Designing a minibinder against a CdiI immunity protein

The starting design is a helical minibinder of 93 residues that lays its third helix across a bacterial CdiI immunity protein domain-containing protein, with its first helix alongside an acidic loop of the target. Every structure and binding outcome described here is a computational prediction, not a measurement.

The target sequence is: MINSFESNFPQMYQFLGAWFSDLDYEDLTYKEVVKNYKKAAKSQEIDLLKLEFKEILTKKTIDYKYISHLSNIYFEDETDLLKWLNEIFVYLEKE

The starting binder sequence is: PPFDLSLEELKELKEYYLDQLRQLKREAKKAKREGRKVDRERVEEVYDAVEEIIEAVDEYLPRADPEEQSDVQLLYYRFKQIGVEIQNILDEN

On the binder's third helix, L74 rests against target Y13, Q14, G17 and A18, Q81 meets target W19, and V84 lies against target N36, K39 and A40. From the first helix, K14, K25 and K29 form salt bridges with the loop carrying target D22, E26 and D27. Throughout, residues belong to the binder unless marked as the target's.

What happens when Q81N shortens an amide side chain on the third helix? The candidate outperforms the start in silico and becomes the best design so far. Asparagine still lies against target W19 but gives up glutamine's hydrogen bond to that residue's backbone. Meanwhile, E85 no longer sits close to target E26, so relief of charge repulsion may contribute.

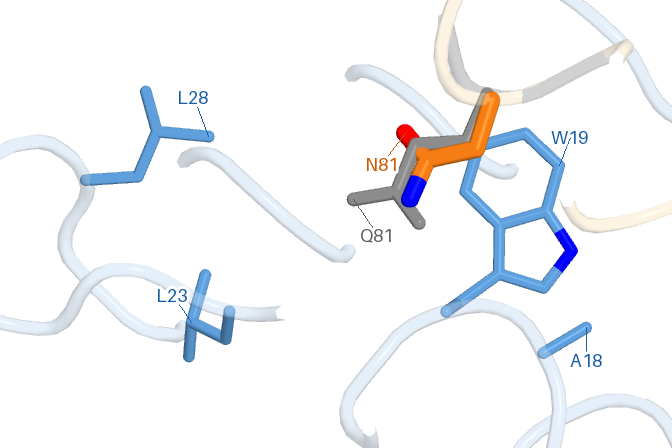
Q81N is shown with the old side chain in gray, the new one in orange, and target A18, W19, L23 and L28 in blue. Each close-up shows one of several predicted models, with close polar atoms joined by dashes; the description keeps to bonds found in a majority of the models.

How does K29H fare on the first helix? It underperforms in silico, so lysine stays. The salt bridge to target D27 disappears, and histidine finds no lasting partner. Being shorter and mostly neutral, it is probably a poorer match for the acidic loop.

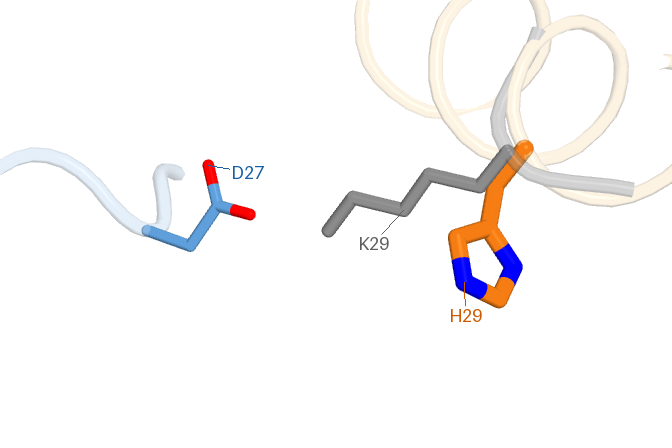
K29H is shown with target D27.

What about Q73E/E85A, which moves a negative charge along the third helix? In silico, the pair underperforms the best design so far. Q73 packed against target Q14 and hydrogen-bonded to it, whereas glutamate sits near the similarly charged target E6. Alanine loses only faint contacts with target L28 and N36. Repulsion is a plausible cost, though neither replacement is tested alone.

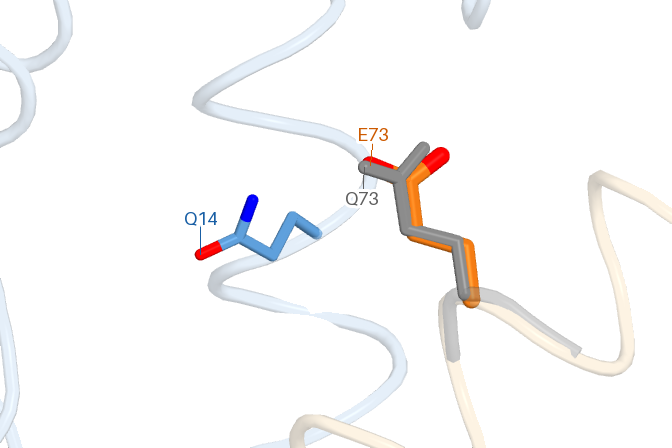
Q73E appears beside target Q14.

Where does K14A/Q73P lead? This candidate underperforms by a wide margin in silico. Alanine removes the packing and salt bridge with target D22, and proline only grazes target Q14. R78 also loses its hydrogen bonds to target G17 and S21. Proline lacks a backbone amide hydrogen and may disturb the third helix.

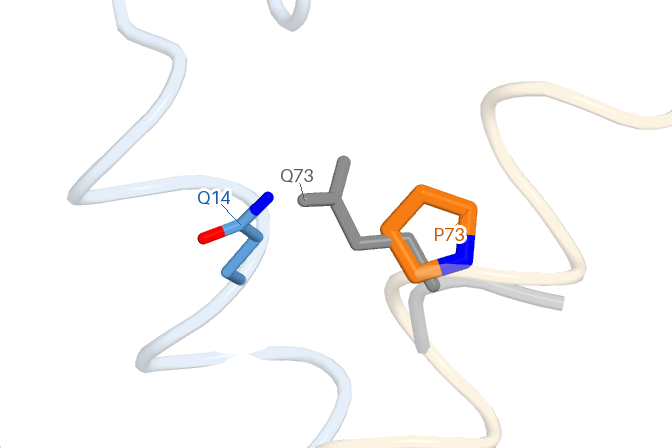
Q73P is drawn with target Q14.

Suppose we make K14S/R22K/R78E: what follows? It heavily underperforms in silico. Serine drops the salt bridge to target D22, while E78 brings a negative charge near that same aspartate and loses arginine's hydrogen bonds to target G17 and S21. K22 gains packing against target Y25. The combined change in charge around target D22 is a likely burden.

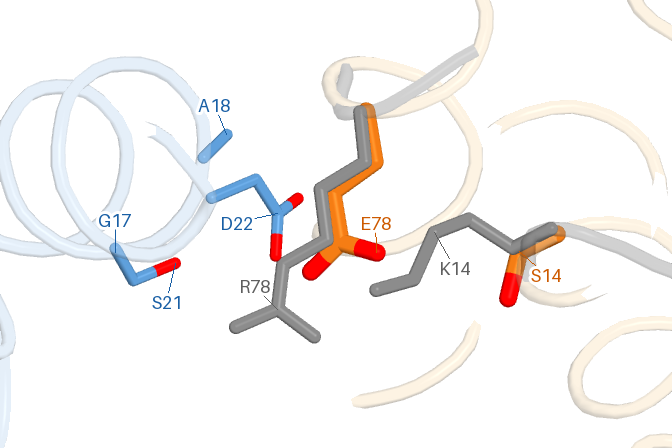
R78E and K14S are shown with target G17, A18, S21 and D22.

What comes of exchanging two acids for more hydrophobic residues in D71L/E85Y? The design underperforms sharply in silico. Position 71 goes from no lasting contact to brushing target Y13. Tyrosine packs against target L23, L28 and N36, where glutamate made only light contact. The added packing does not explain the outcome.

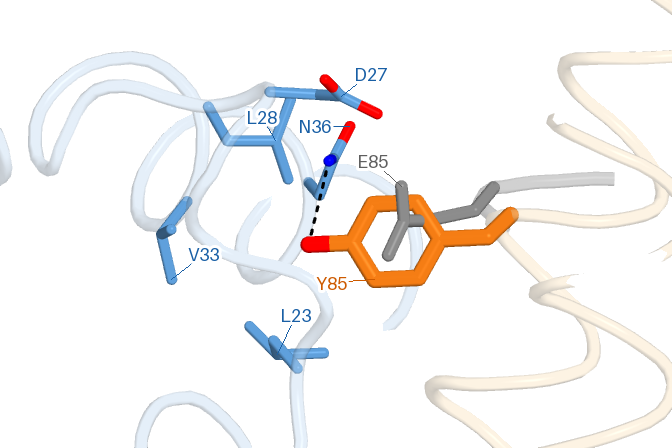
E85Y appears among target L23, D27, L28, V33 and N36.

How about S70R/K80I/E85L, all on the third helix? In silico, it greatly underperforms the best design so far. Position 70 trades hydrogen bonds to target E6 and Y13 for packing against both and a salt bridge to the glutamate. I80 settles against target W19 and L85 against target Y25, replacing faint contacts, while Q73 loses its packing against target Q14. These mixed changes single out no cause.

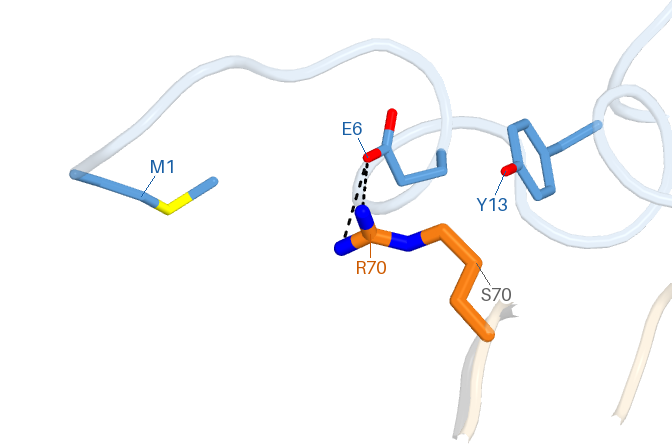
S70R is shown with target M1, E6 and Y13.

What do three nonpolar replacements, K25L/K80M/N81F, do? Together they underperform markedly in silico. Phenylalanine extends position 81's contact from target W19 to target L23, Y25 and L28, and methionine rests on target A40. Leucine touches target E26 but cannot keep the salt bridge to target D27. That loss, or too much bulk at 81, may outweigh the extra packing.

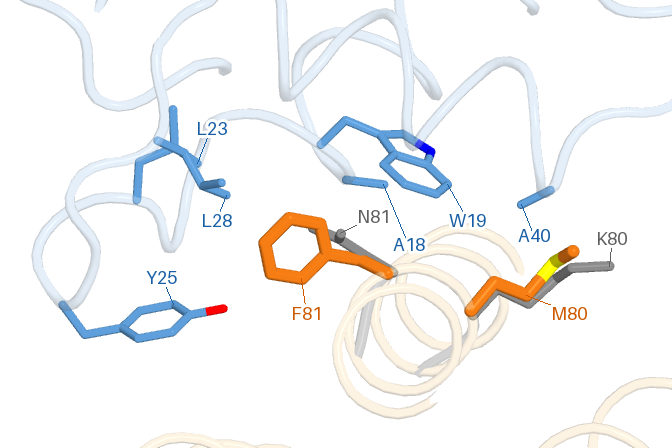
N81F and K80M are drawn with target A18, W19, L23, Y25, L28 and A40.

With Q81N still the only replacement kept, how does S70I/R78K compare? It outperforms in silico, and both replacements are carried forward. Isoleucine exchanges serine's hydrogen bonds for packing against target Y13, whose aromatic ring suits a nonpolar neighbor. Lysine keeps the contacts with target A18 and S21, loses the bond to the backbone of target G17, and gains a salt bridge to target D22. N81 also gains a hydrogen bond to the backbone of target A18. Either replacement could be responsible.

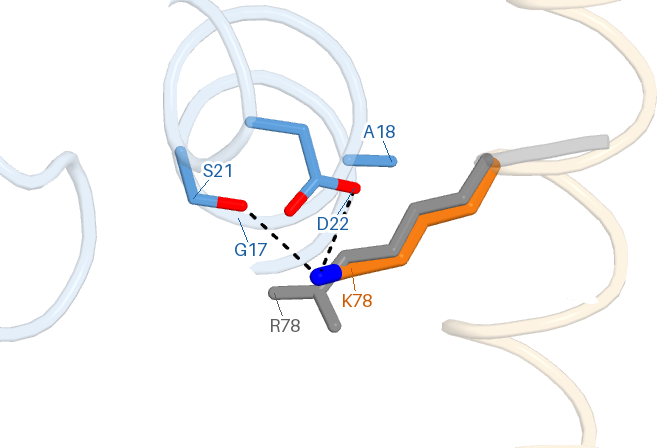
R78K appears with target G17, A18, S21 and D22.

On this new background, what does K25L/Q73V give? The candidate underperforms in silico. Valine packs against target Q14 as glutamine did, while leucine again swaps the salt bridge to target D27 for contact with target E26. A hydrophobic group beside these acids seems the likelier problem.

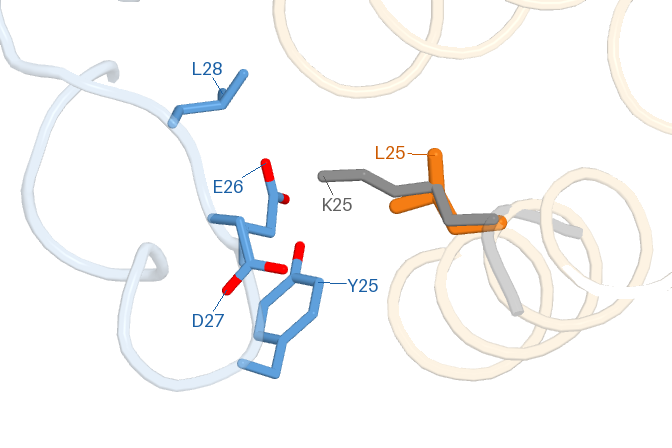
K25L is shown beside target Y25, E26, D27 and L28.

What would you expect from Y77Q/K78E? It performs about level with the best design so far in silico and is not kept. Glutamine preserves tyrosine's packing against target Q14 and hydrogen bond to target E45, adding a bond to target W19. E78 loses the bond to target S21 and faces target D22 with a like charge. Elsewhere, D58 gains a salt bridge to target K42. Gains may offset losses, so a positive charge at 78 is not indispensable.

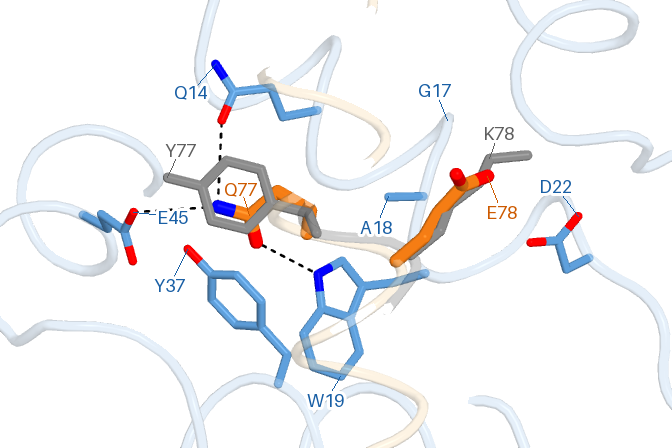
Y77Q and K78E are drawn with target residues including Q14, A18, W19, D22 and E45.

And how does Y77G/K80Q/D91E turn out? In silico it outperforms, becoming the best design so far. Glycine gives up tyrosine's packing and its bond to target E45, only skimming target Q14, A18 and W19. Position 80 trades a hydrogen bond to the backbone of target A40 for packing against target W19. The longer E91 reaches target K39 for a salt bridge that aspartate lacked, and D58 pairs with target K42. Removing the ring may let the helices settle together, but the three replacements cannot be separated.

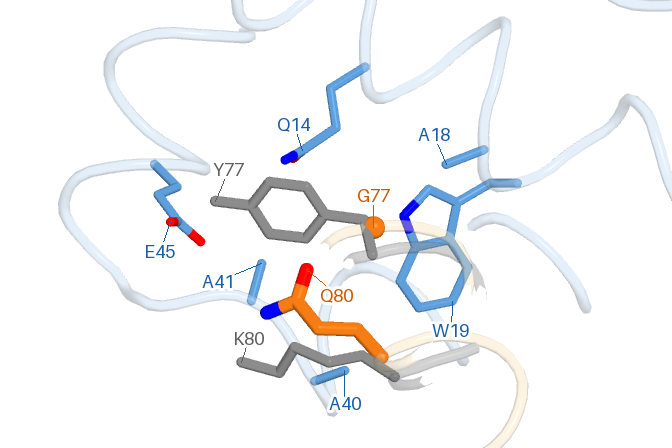
Y77G and K80Q appear with target Q14, A18, W19, A40, A41 and E45.

What is the effect of V84A alone? The smaller residue underperforms in silico, so valine stays. Alanine still touches target W19 and N36 but no longer reaches target K39 and A40. Valine's branched side chain apparently fills this patch better.

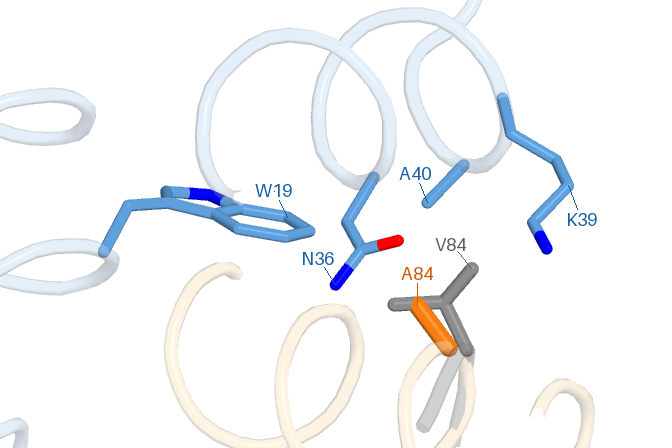
V84A is shown with target W19, N36, K39 and A40.

How does the design respond to I70A/Y76F? Its performance is essentially unchanged in silico, and the pair is set aside. Alanine touches target E6 and Y13 just as isoleucine does, suggesting that bulk at 70 is optional. Position 76 still grazes target Q14 but leaves target K42 and E45. Losses elsewhere, including D58's salt bridge to target K42, bring no evident net cost.

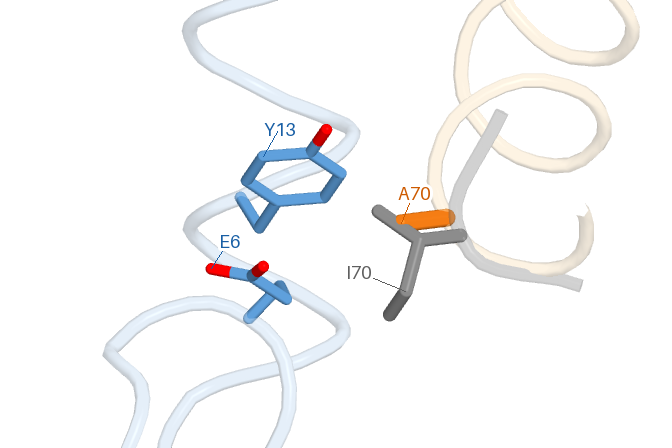
I70A is drawn beside target E6 and Y13.

What about E44Q, on the second helix? It ties, roughly, with the best design so far in silico and is not adopted. Neither side chain makes a lasting contact with the target, which fits the lack of change.

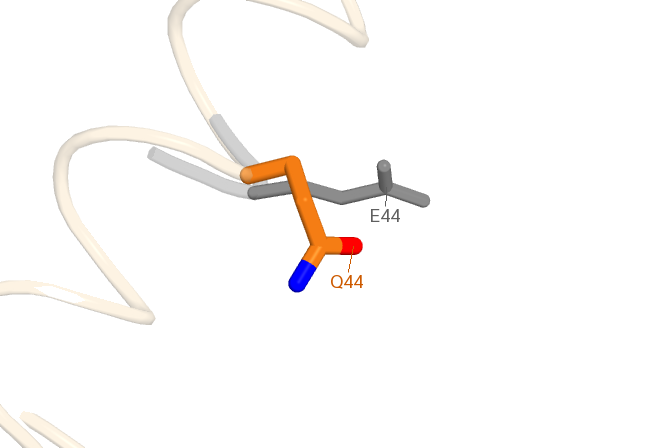
E44Q is shown with no target residue near enough to draw.

What happens when Q73V/Y76F combines two replacements seen earlier? The result is about even in silico, and neither is kept. Valine retains the packing and backbone hydrogen bond with target Q14, and trades a bond to target P10 for contact with target Y13. F76 only brushes target Q14. This tolerance of valine hints that K25L was the costly half of K25L/Q73V, although the background has since changed.

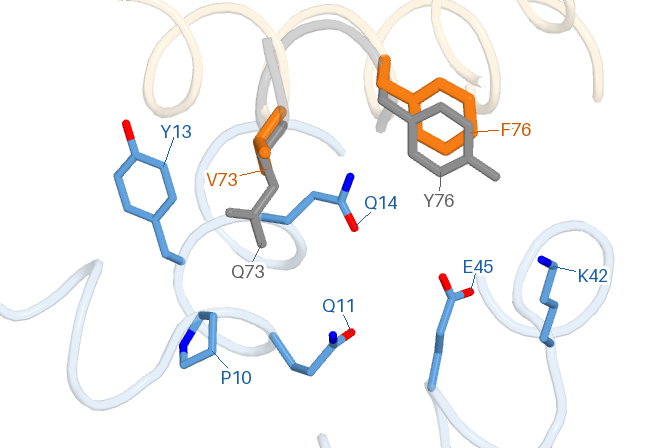
Q73V and Y76F appear with target P10, Q11, Y13, Q14, K42 and E45.

Where does L74V/G77D leave the design? It underperforms by a large margin in silico. Valine keeps leucine's partners, target Y13, G17 and A18, and adds target Q14, to which the new aspartate hydrogen-bonds. On the first helix, however, R22 and K25 lose their salt bridges to target D24 and D27. A charge in glycine's place, or a shorter branched residue at 74, may shift how the whole binder sits.

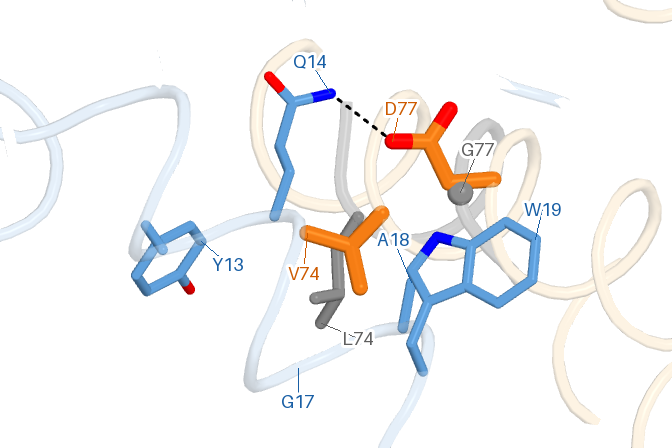
L74V and G77D are shown with target Y13, Q14, G17, A18 and W19.

The best design overall carries S70I/Y77G/R78K/K80Q/Q81N/D91E. It far outperforms the start in silico, and its interface is predicted with confidence.

Its sequence is: PPFDLSLEELKELKEYYLDQLRQLKREAKKAKREGRKVDRERVEEVYDAVEEIIEAVDEYLPRADPEEQIDVQLLYGKFQNIGVEIQNILEEN

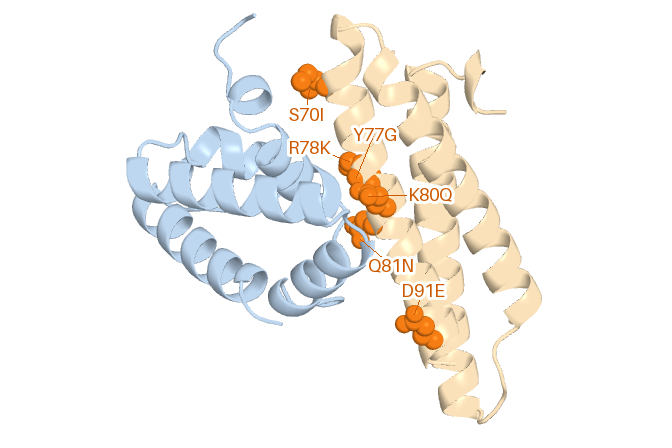
The final complex is shown with the target in pale blue, the binder in pale orange, and side chains that differ from the start as orange spheres.

What, then, does this target want from a binder? The predictions favor a third helix with modestly sized side chains along the contact face: isoleucine or alanine at 70 against target Y13, leucine at 74 over target G17 and A18, the amides Q80 and N81 against target W19, and valine rather than alanine at 84. Glycine suits 77 in the combination tested. At the helix's end, N88 hydrogen-bonds to target N36 and K39, and E91 pairs with that lysine.

Facing the target's acidic loop, the predictions favor positive side chains: K14 and K78 by target D22, R22 by target D24, and K25 and K29 toward target D27, although a reversal at 78 is tolerated alongside Y77Q. They disfavor candidates that remove those first-helix lysines, or that include glutamate or proline at 73, phenylalanine at 81, hydrophobic residues at 85, or L74V/G77D. Most of these warnings come from combined replacements, but together they show that more packing alone does not ensure better predicted binding.